Designing a minibinder for a DUF2147 domain-containing protein

The target is a DUF2147 domain-containing protein from the Bacteroidota/Chlorobiota group.

Target sequence: MKRNILFLLFAVAFSMMAHSQVDQILGRWKTIDDEDGSTKSIVYIFKATNGKYYGKIEHLFKNPDKKCTACTGANKDKPVSGMLILNEMTEKNGTLTGGTILDPNNGKIYKCNISYDAKTGNLSVRGSLDRGGIIGRTQTWVKNK

Starting binder: MKVVSVKELKKLVKELEKDNDDNKIDVDRYYKDGNLVYWFYVGDFIIVVIQDKNDNLTAFVYRNLEELDEFKDKDWKEILEKALEAIKEYLKKQ

Predicted complex (target, then binder):
Amino acid sequence: MKRNILFLLFAVAFSMMAHSQVDQILGRWKTIDDEDGSTKSIVYIFKATNGKYYGKIEHLFKNPDKKCTACTGANKDKPVSGMLILNEMTEKNGTLTGGTILDPNNGKIYKCNISYDAKTGNLSVRGSLDRGGIIGRTQTWVKNK
Amino acid sequence: MKVVSVKELKKLVKELEKDNDDNKIDVDRYYKDGNLVYWFYVGDFIIVVIQDKNDNLTAFVYRNLEELDEFKDKDWKEILEKALEAIKEYLKKQ
């Protein structure tokens, strides 16, 4: 009896902490052009009714009519504005993981991990090729207001 | 550590690929944990080469999220030839 009560308390506390951390990842984020520091796009990160997390390009500042000519499959030649680029993400320990990120400039898909940096208020968005996430790159996304 | 420019490496890949028309080729580089990490974008493939402080090269060949092969060498021409041959072998099986 007492072991079950203690387990329930730990499970509730852990769930509340993870939910609070993931909530900081949701919402609208600016992606930054590495060359000139300007904002390239606004990405909207949200939790879908299936319990997974997604991200779509909500706005492109330059060339808003751009299409993904380098994409394959369902995204081939589709508008980049509105395109789903974060796919099938799941929550683990306050981060988003287990899904993919699409780069609409070259049509390539990477494994994705996203964490929130409370010190800066920014996201760390890592795209990687390998299972361990060692071969990859990290971008910093900045909160949109 | 012997640093070969991105421009020179892009030219080398283009020369090694010249029999195979007009793949878009791009190369970039960054430092991570004391290593130089090069990404070669070759058509639908990515070749990632990690150069350590002793100039040992380790190449990884990817298509999407599938690793096709892995090679080690100290010579840039040799390791890029091996990586490009792995791409050719993959394409023969398609």
């Amino acid at each position: 009896m007492k072991r079950n009560i203690l387990f329930l308390l730990f499970a509730v506390a852990f769930s509340m902490m993870a939910h609070s951390q993931v909530d900081q990842i949701l919402g609208r984020w600016k992606t930054i052009d590495d060359e000139d520091g300007s904002t390239k796009s606004i990405v909207y990160i949200f939790k879908a009714t299936n319990g997974k997390y997604y991200g779509k390009i909500e706005h492109l500042f330059k060339n808003p009519d751009k299409k993904c000519t380098a994409c394959t499959g369902a995204n081939k030649d589709k508008p980049v504005s509105g395109m789903l680029i974060l796919n099938e993400m799941t929550e683990k320990n306050g981060t988003l993981t287990g899904g993919t990120i699409l780069d609409p400039n070259n049509g390539k898909i990477y494994k994705c991990n996203i964490s929130y940096d409370a010190k800066t208020g920014n996201l760390s968005v890592r795209g990687s090729l390998d299972r361990g996430g060692i071969i990859g790159r990290t971008q910093t996304w900045v909160k949109n207001k | 550590m012997k640093v070969v420019s991105v421009k020179e490496l892009k030219k080398l890949v283009k020369e090694l690929e010249k029999d195979n028309d007009d793949n878009k080729i791009d190369v970039d580089r960054y430092y991570k944990d004391g290593n130089l990490v090069y990404w070669f974008y070759v058509g639908d493939f990515i070749i990632v080469v990690i150069q350590d402080k002793n100039d040992n090269l380790t190449a990884f060949v990817y298509r999407n999220l599938e690793e096709l092969d892995e090679f080690k060498d100290k010579d840039w021409k040799e390791i890029l030839e091996k990586a490009l041959e792995a791409i050719k072998e993959y394409l023969k099986k398609q």

All structures and outcomes here are computed rather than measured, so real binding may differ.

Trial 1. Placed in the starting binder, Asp28→Gln/Lys32→Gln/Trp39→Asp/Tyr62→Lys shifts predicted binding sharply for the worse. The variant has no reliable pose. In the starting design, which remains the incumbent, Asp28 forms a salt bridge with target Arg137, while Trp39 and Tyr62 cover target Leu129 and Ile135. Giving up that bridge and putting charges against nonpolar side chains could both hurt.

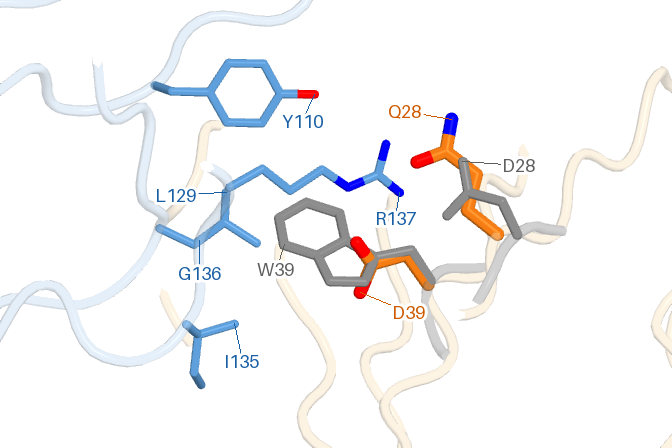
Trp39→Asp and Asp28→Gln, overlaid on the earlier pose near target Leu129, Ile135 and Arg137, with old side chains gray, new ones orange and target residues blue. These views use one predicted model apiece and draw its polar contacts as dashes; the text follows the consensus of the predictions, so the two can differ.

Trial 2. Judged against the incumbent, Tyr62→Ser/Leu65→Val confers much weaker predicted binding. Binder Leu65 normally rests on target Tyr110, Lys111 and Leu129, the last of which Tyr62 also touches. Both replacements are shorter and may fail to reach this surface, though the model settles on no pose that would show it.

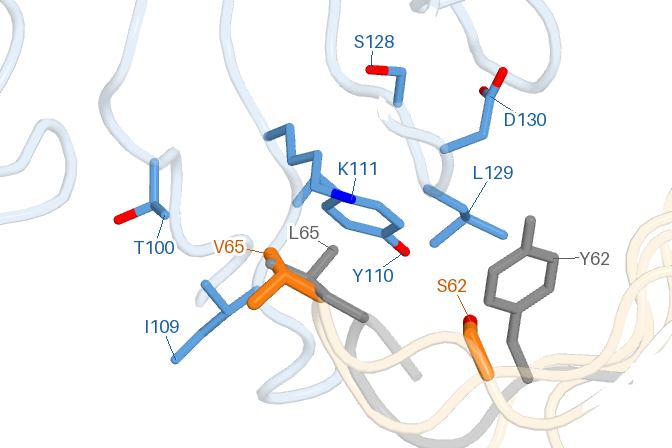
Leu65→Val and Tyr62→Ser beside target Tyr110, Lys111 and Leu129.

Trial 3. Were the binder to take on Trp39→Tyr/Gly43→Ser/Phe45→Tyr/Leu65→Phe, the expected result would be a large loss of binding. The swaps look mild, yet the docking becomes uncertain. They reshape the packing residues at 39 and 65 and add a side chain to Gly43, whose backbone hydrogen-bonds to target Lys108. Any of these could be responsible.

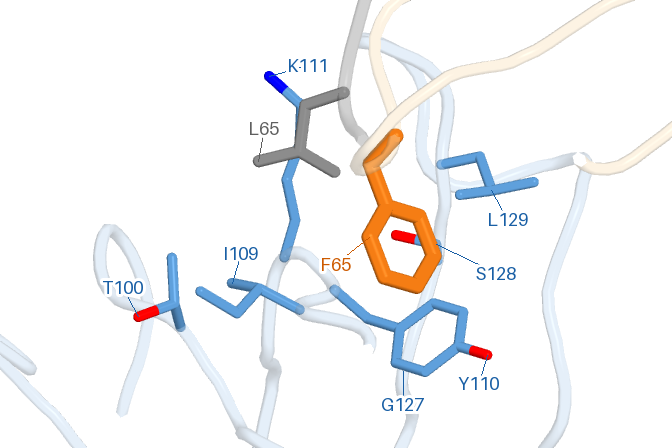
Leu65→Phe, overlaid on the earlier pose near target Tyr110, Lys111 and Leu129.

Trial 4. The predicted outcome of Tyr62→Ala/Leu65→Ala is a steep loss of binding, with no dependable pose. Alanine is nonpolar but offers only a methyl group where a ring and a branched chain lay against target Leu129. Together with trial 2, this suggests the pair needs bulk.

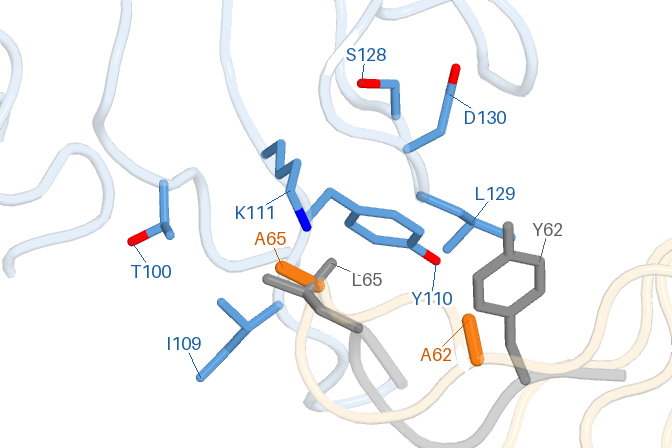
Leu65→Ala and Tyr62→Ala beside target Tyr110, Lys111 and Leu129.

Trial 5. Putting Trp39→Phe/Val48→Ile/Val49→Ile/Leu65→Asn into the incumbent moves predicted binding far in the wrong direction. Binder Val48 sits on target Ile135, while Val49 makes no lasting contact. A smaller ring at 39 and a polar amide at 65 could each weaken the nonpolar packing, but the model cannot place the variant with confidence.

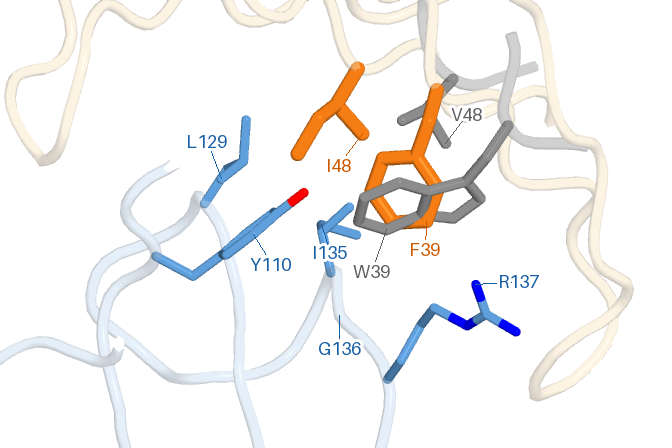
Trp39→Phe and Val48→Ile near target Leu129, Ile135 and Arg137.

Trial 6. Compared with the incumbent, Tyr30→Glu/Lys32→Ser/Tyr62→Gly/Leu65→Lys gives greatly diminished predicted binding and no trustworthy pose. Removing binder Lys32 should ease repulsion from target Arg126. Any such benefit is probably swamped by losing the rings at 30 and 62 and bringing a positive charge close to target Lys111.

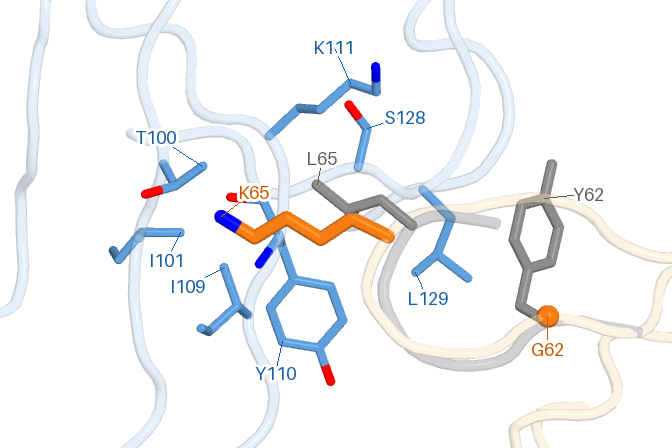
Leu65→Lys and Tyr62→Gly, overlaid on the earlier pose near target Tyr110, Lys111 and Leu129.

Trial 7. If the binder took on Tyr30→Phe/Phe60→Leu, the modelled result would be a major loss of binding. Binder Tyr30 lies against target Arg137 and hydrogen-bonds to the backbone of Gly136, while binder Phe60 contacts target Ile135. One swap deletes a hydroxyl and the other a ring. No convincing pose emerges, and their effects cannot be separated.

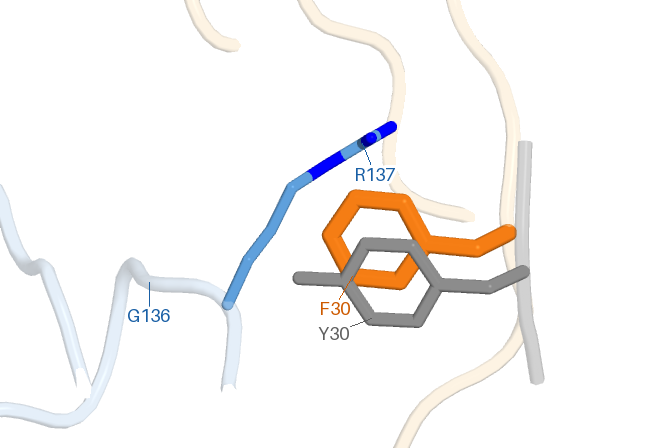
Tyr30→Phe beside target Gly136 and Arg137.

Trial 8. The predicted outcome of Ile50→Phe is a large gain in binding. Binder Ile50 has no steady contact with the target, but phenylalanine reaches target Ile135, joining binder Trp39, Val48, Phe60 and Tyr62 around it. The longer side chain probably buries more of this nonpolar loop residue. This design becomes the incumbent.

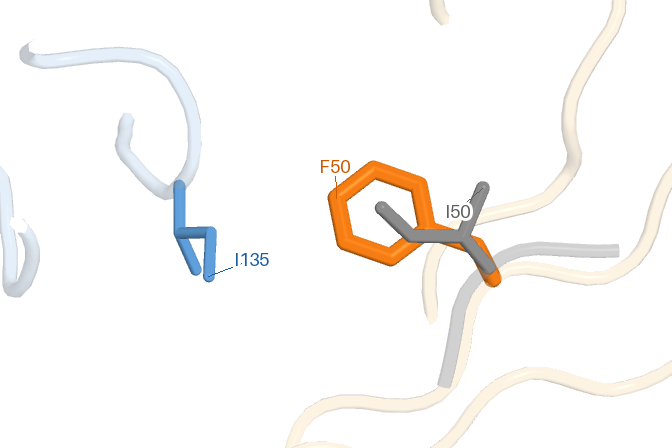
Ile50→Phe beside target Ile135.

Trial 9. Placed in the incumbent, Leu65→Arg shifts predicted binding unfavorably. Arginine keeps leucine's contacts with target Tyr110, Lys111 and Leu129, and even adds a hydrogen bond to the backbone of target Ile109. That bond may not repay the cost of holding a flexible, positive side chain on a largely nonpolar surface beside a lysine. Leu65 stays.

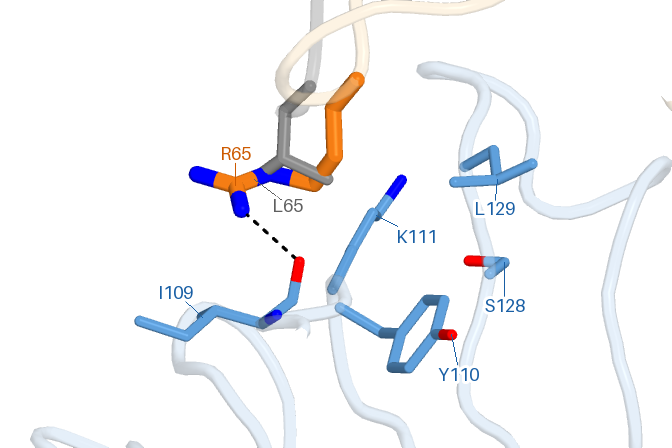
Leu65→Arg near target Ile109, Tyr110, Lys111 and Leu129.

Trial 10. Judged against the incumbent, Tyr30→Trp/Tyr41→Asp confers improved predicted binding. Binder Tyr41, which by now only grazes the target, gives way to an aspartate that forms a salt bridge with target Lys108. The backbone of binder Phe45 gains a hydrogen bond to the same lysine. Trp30 still lies on target Arg137 but loses the bond to Gly136. The new charge pair is a plausible cause, though neither swap is tested alone. Both are carried forward.

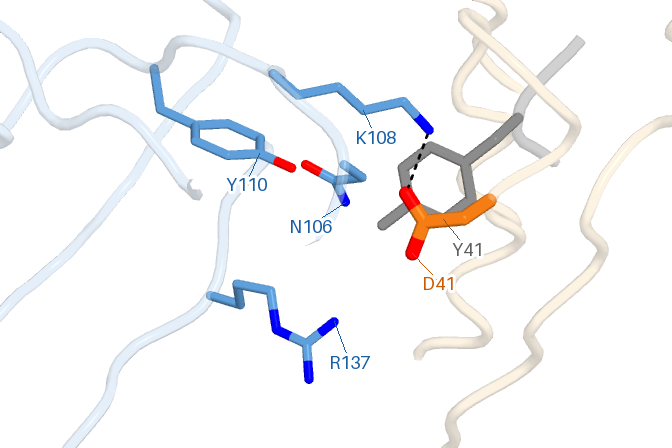
Tyr41→Asp near target Asn106, Lys108, Tyr110 and Arg137.

Trial 11. Were the binder to adopt Lys32→Arg/Trp39→Ile/Asp44→Ser/Leu65→Phe, predicted binding would fall a long way. Arginine keeps a positive charge facing target Arg126, and serine removes a negative one near target Lys108. Isoleucine is also unlikely to span the surface that Trp39 covers, from target Tyr110 to Arg137. The pose is too uncertain to tell which matters most.

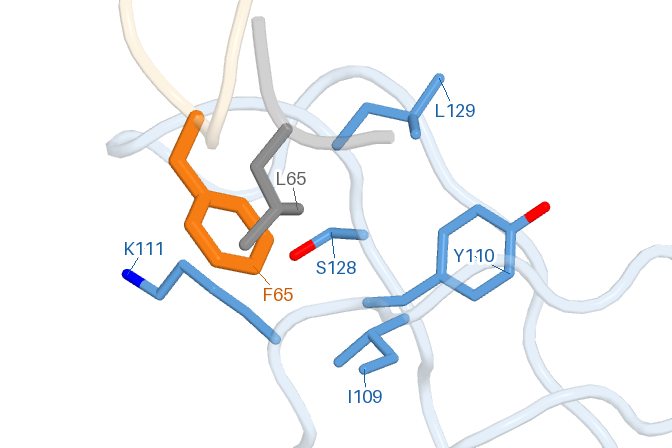
Leu65→Phe beside target Tyr110, Lys111 and Leu129.

Trial 12. The computed outcome of Lys32→His/Asp44→Phe/Asn64→His/Leu65→Ile is a heavy loss of binding. New contacts do appear: binder Phe44 meets target Thr72, and binder His64 lies on target Lys108 and Ile109, hydrogen-bonding to the latter's backbone. However, Ile65 no longer packs against target Leu129, and the Phe45 backbone loses its bond to Lys108. The contacts lost may be worth more than those gained.

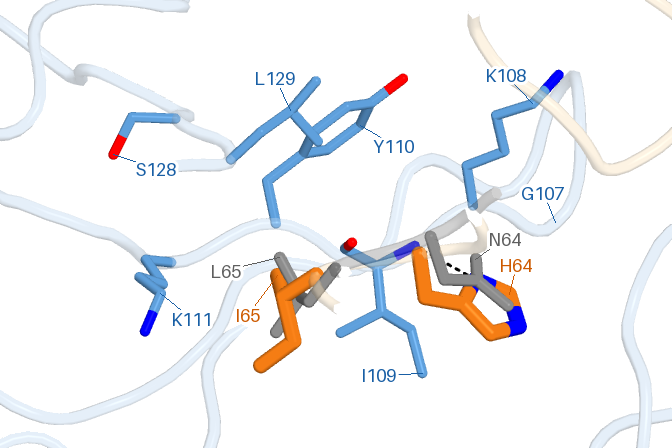
Leu65→Ile and Asn64→His near target Lys108, Ile109, Tyr110 and Leu129.

Trial 13. Introducing Trp30→Ile/Phe45→Leu pushes predicted binding strongly downward and leaves the docking unresolved. A flat ring suits an arginine neighbor, and isoleucine may be a poor substitute against target Arg137. Binder Phe45 bonds to target Lys108 through its backbone, so any harm from leucine there would probably be indirect.

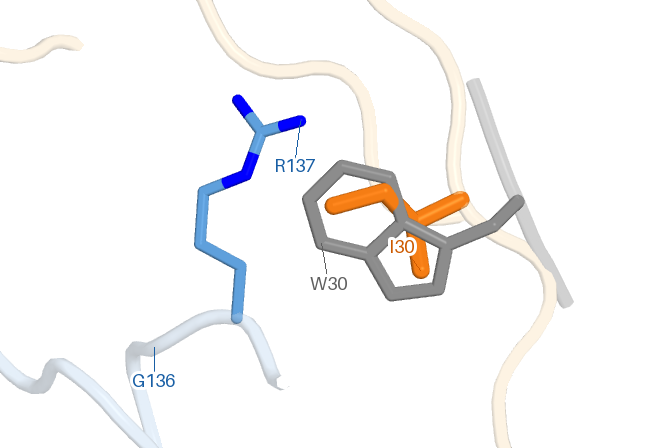
Trp30→Ile, overlaid on the earlier pose near target Gly136 and Arg137.

Trial 14. Relative to the incumbent, Trp39→Asp/Phe45→Trp confers far poorer predicted binding, again without a credible pose. As in trial 1, a small charged group replaces the broad ring that covers target Leu129, Ile135 and Gly136. Lost packing is a likely cause, although the larger ring at binder position 45 may contribute.

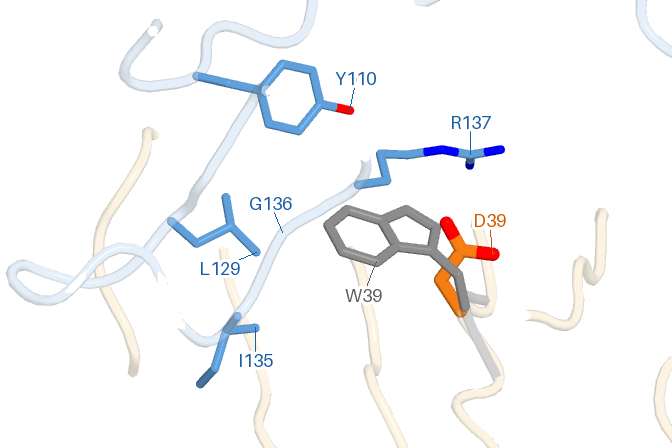
Trp39→Asp, overlaid on the earlier pose near target Leu129, Ile135 and Gly136.

Trial 15. With Asp28→Arg/Val42→Tyr/Gly43→Val/Asp44→Trp, the binder would be expected to lose a great deal of binding. Arg28 finds salt bridges with target Asp34 and Glu35, but puts a like charge beside its former partner, target Arg137. Binder Asp26 ends up near Glu35, another repulsive pairing, and binder Ile46 slips off target Tyr110. Val43 keeps the backbone bond to target Lys108, which Tyr42 and Trp44 only brush. Binder Asp41 gains a hydrogen bond to target Asn106, apparently too little to compensate.

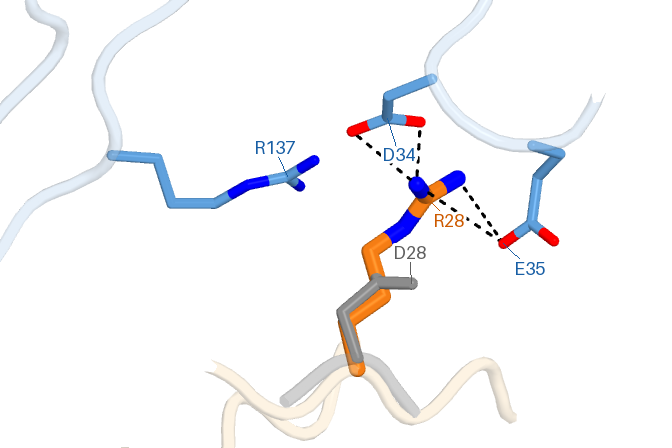
Asp28→Arg among target Asp34, Glu35 and Arg137.

Trial 16. The predicted outcome of Phe45→Met/Val48→Lys is a severe loss of binding, with no well-defined pose. Binder Val48 belongs to the nonpolar cluster around target Ile135. A lysine there would probably have to bury its charge or push the cluster apart, though the swap at 45 could share the blame.

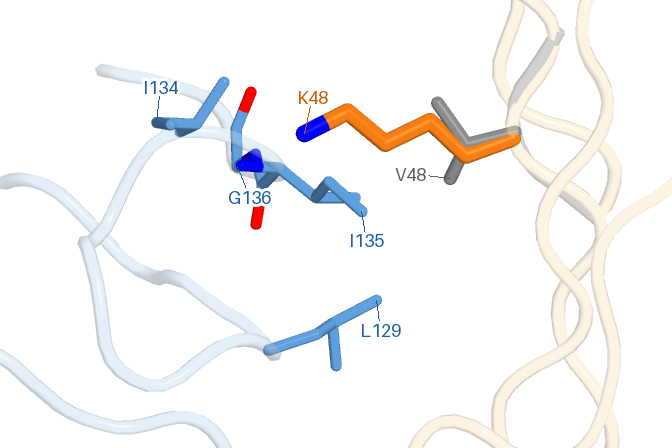
Val48→Lys, overlaid on the earlier pose near target Leu129 and Ile135.

Trial 17. Ile46→Leu, placed in the incumbent, lowers predicted binding. Leucine touches the same target residues, Lys108, Tyr110 and Leu129, and binder Asp41 even gains a hydrogen bond to target Asn106. The contacts do not explain the result. Isoleucine's general preference for strands, where this residue sits, may play a part.

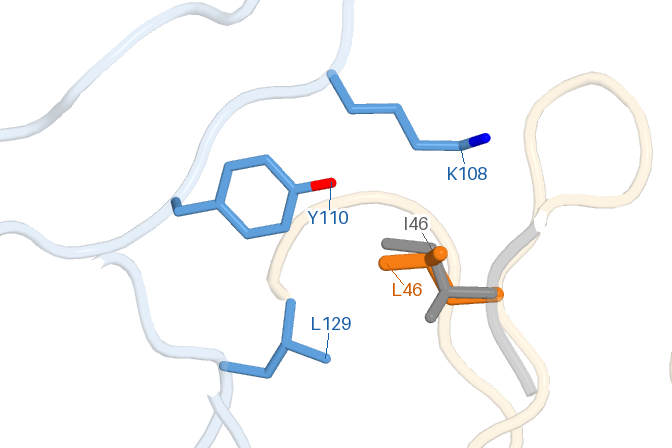
Ile46→Leu beside target Lys108, Tyr110 and Leu129.

Trial 18. Judged against the incumbent, Val6→Pro/Glu15→Lys/Asp21→Tyr/Lys32→Glu confers better predicted binding. Glu32 turns the repulsion from target Arg126 into a salt bridge. Binder Asp28 also gains packing against target Arg137, while Trp39 gives it up. Positions 6, 15 and 21 make no steady target contact before or after, so the charge reversal is the likeliest cause, although it is not isolated. All four swaps enter the incumbent.

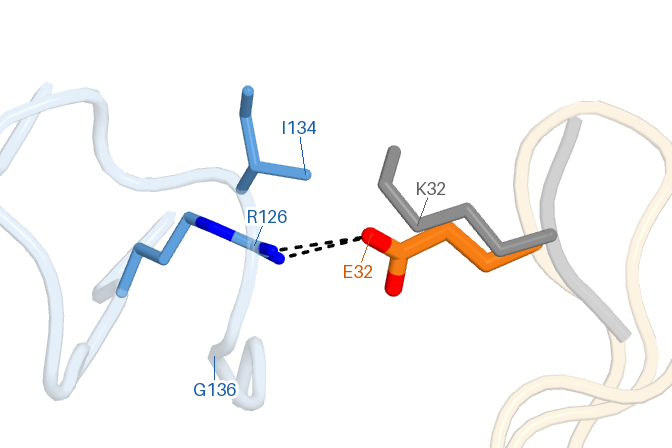
Lys32→Glu near target Arg126, Ile134 and Gly136.

Trial 19. Were the binder to take on Glu32→Asn/Phe50→His, the predicted result would be a loss of binding. Neutral Asn32 drops the salt bridge with target Arg126, and the smaller, more polar His50 only skims target Ile134 and Ile135. Binder Trp39 gains packing on target Tyr110, but that seems not to offset the two weakened sites.

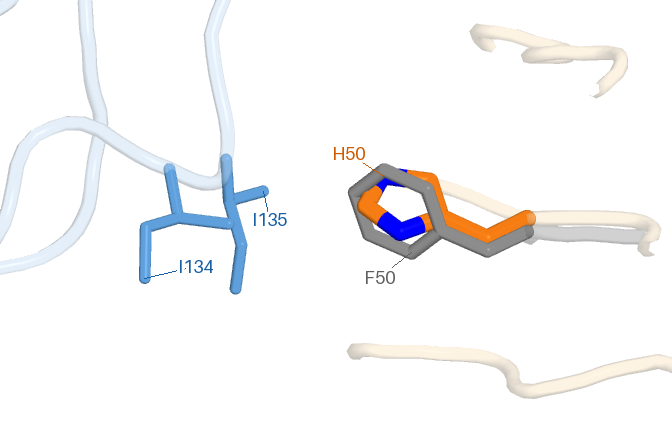
Phe50→His beside target Ile134 and Ile135.

The best design overall is the one from trial 18, with far better predicted binding than the start and a confidently modelled interface. It carries Val6→Pro/Glu15→Lys/Asp21→Tyr/Tyr30→Trp/Lys32→Glu/Tyr41→Asp/Ile50→Phe.

Final binder: MKVVSPKELKKLVKKLEKDNYDNKIDVDRWYEDGNLVYWFDVGDFIIVVFQDKNDNLTAFVYRNLEELDEFKDKDWKEILEKALEAIKEYLKKQ

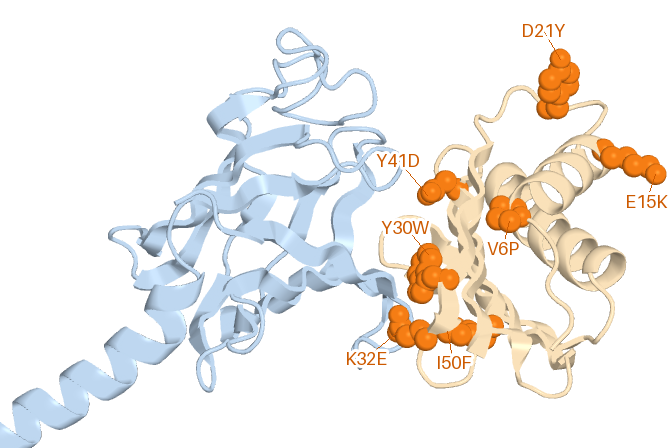
The final complex, with the target pale blue, the binder pale orange and side chains that differ from the start as orange spheres.

Against this target, the predictions favor a well-filled nonpolar patch around its Leu129 and Ile135. The binder supplies aromatic rings at 39, 50, 60 and 62, with valine at 48, while Ile46 and Leu65 extend the packing to target Tyr110. Single swaps support phenylalanine over isoleucine at 50, isoleucine over leucine at 46, and leucine over arginine at 65. The other preferences rest on combined swaps and are less certain.

Around that patch, the predictions favor acidic side chains facing the target's positive ones: binder Asp28 with Arg137, Glu32 with Arg126, and Asp41 with Lys108. They also favor a ring at binder position 30 against target Arg137, and keeping the backbone bonds from binder Gly43 and Phe45 to target Lys108. They disfavor shrinking the packing residues, putting charges among them, placing positive groups opposite the target's arginines, and trading established packing for an extra hydrogen bond.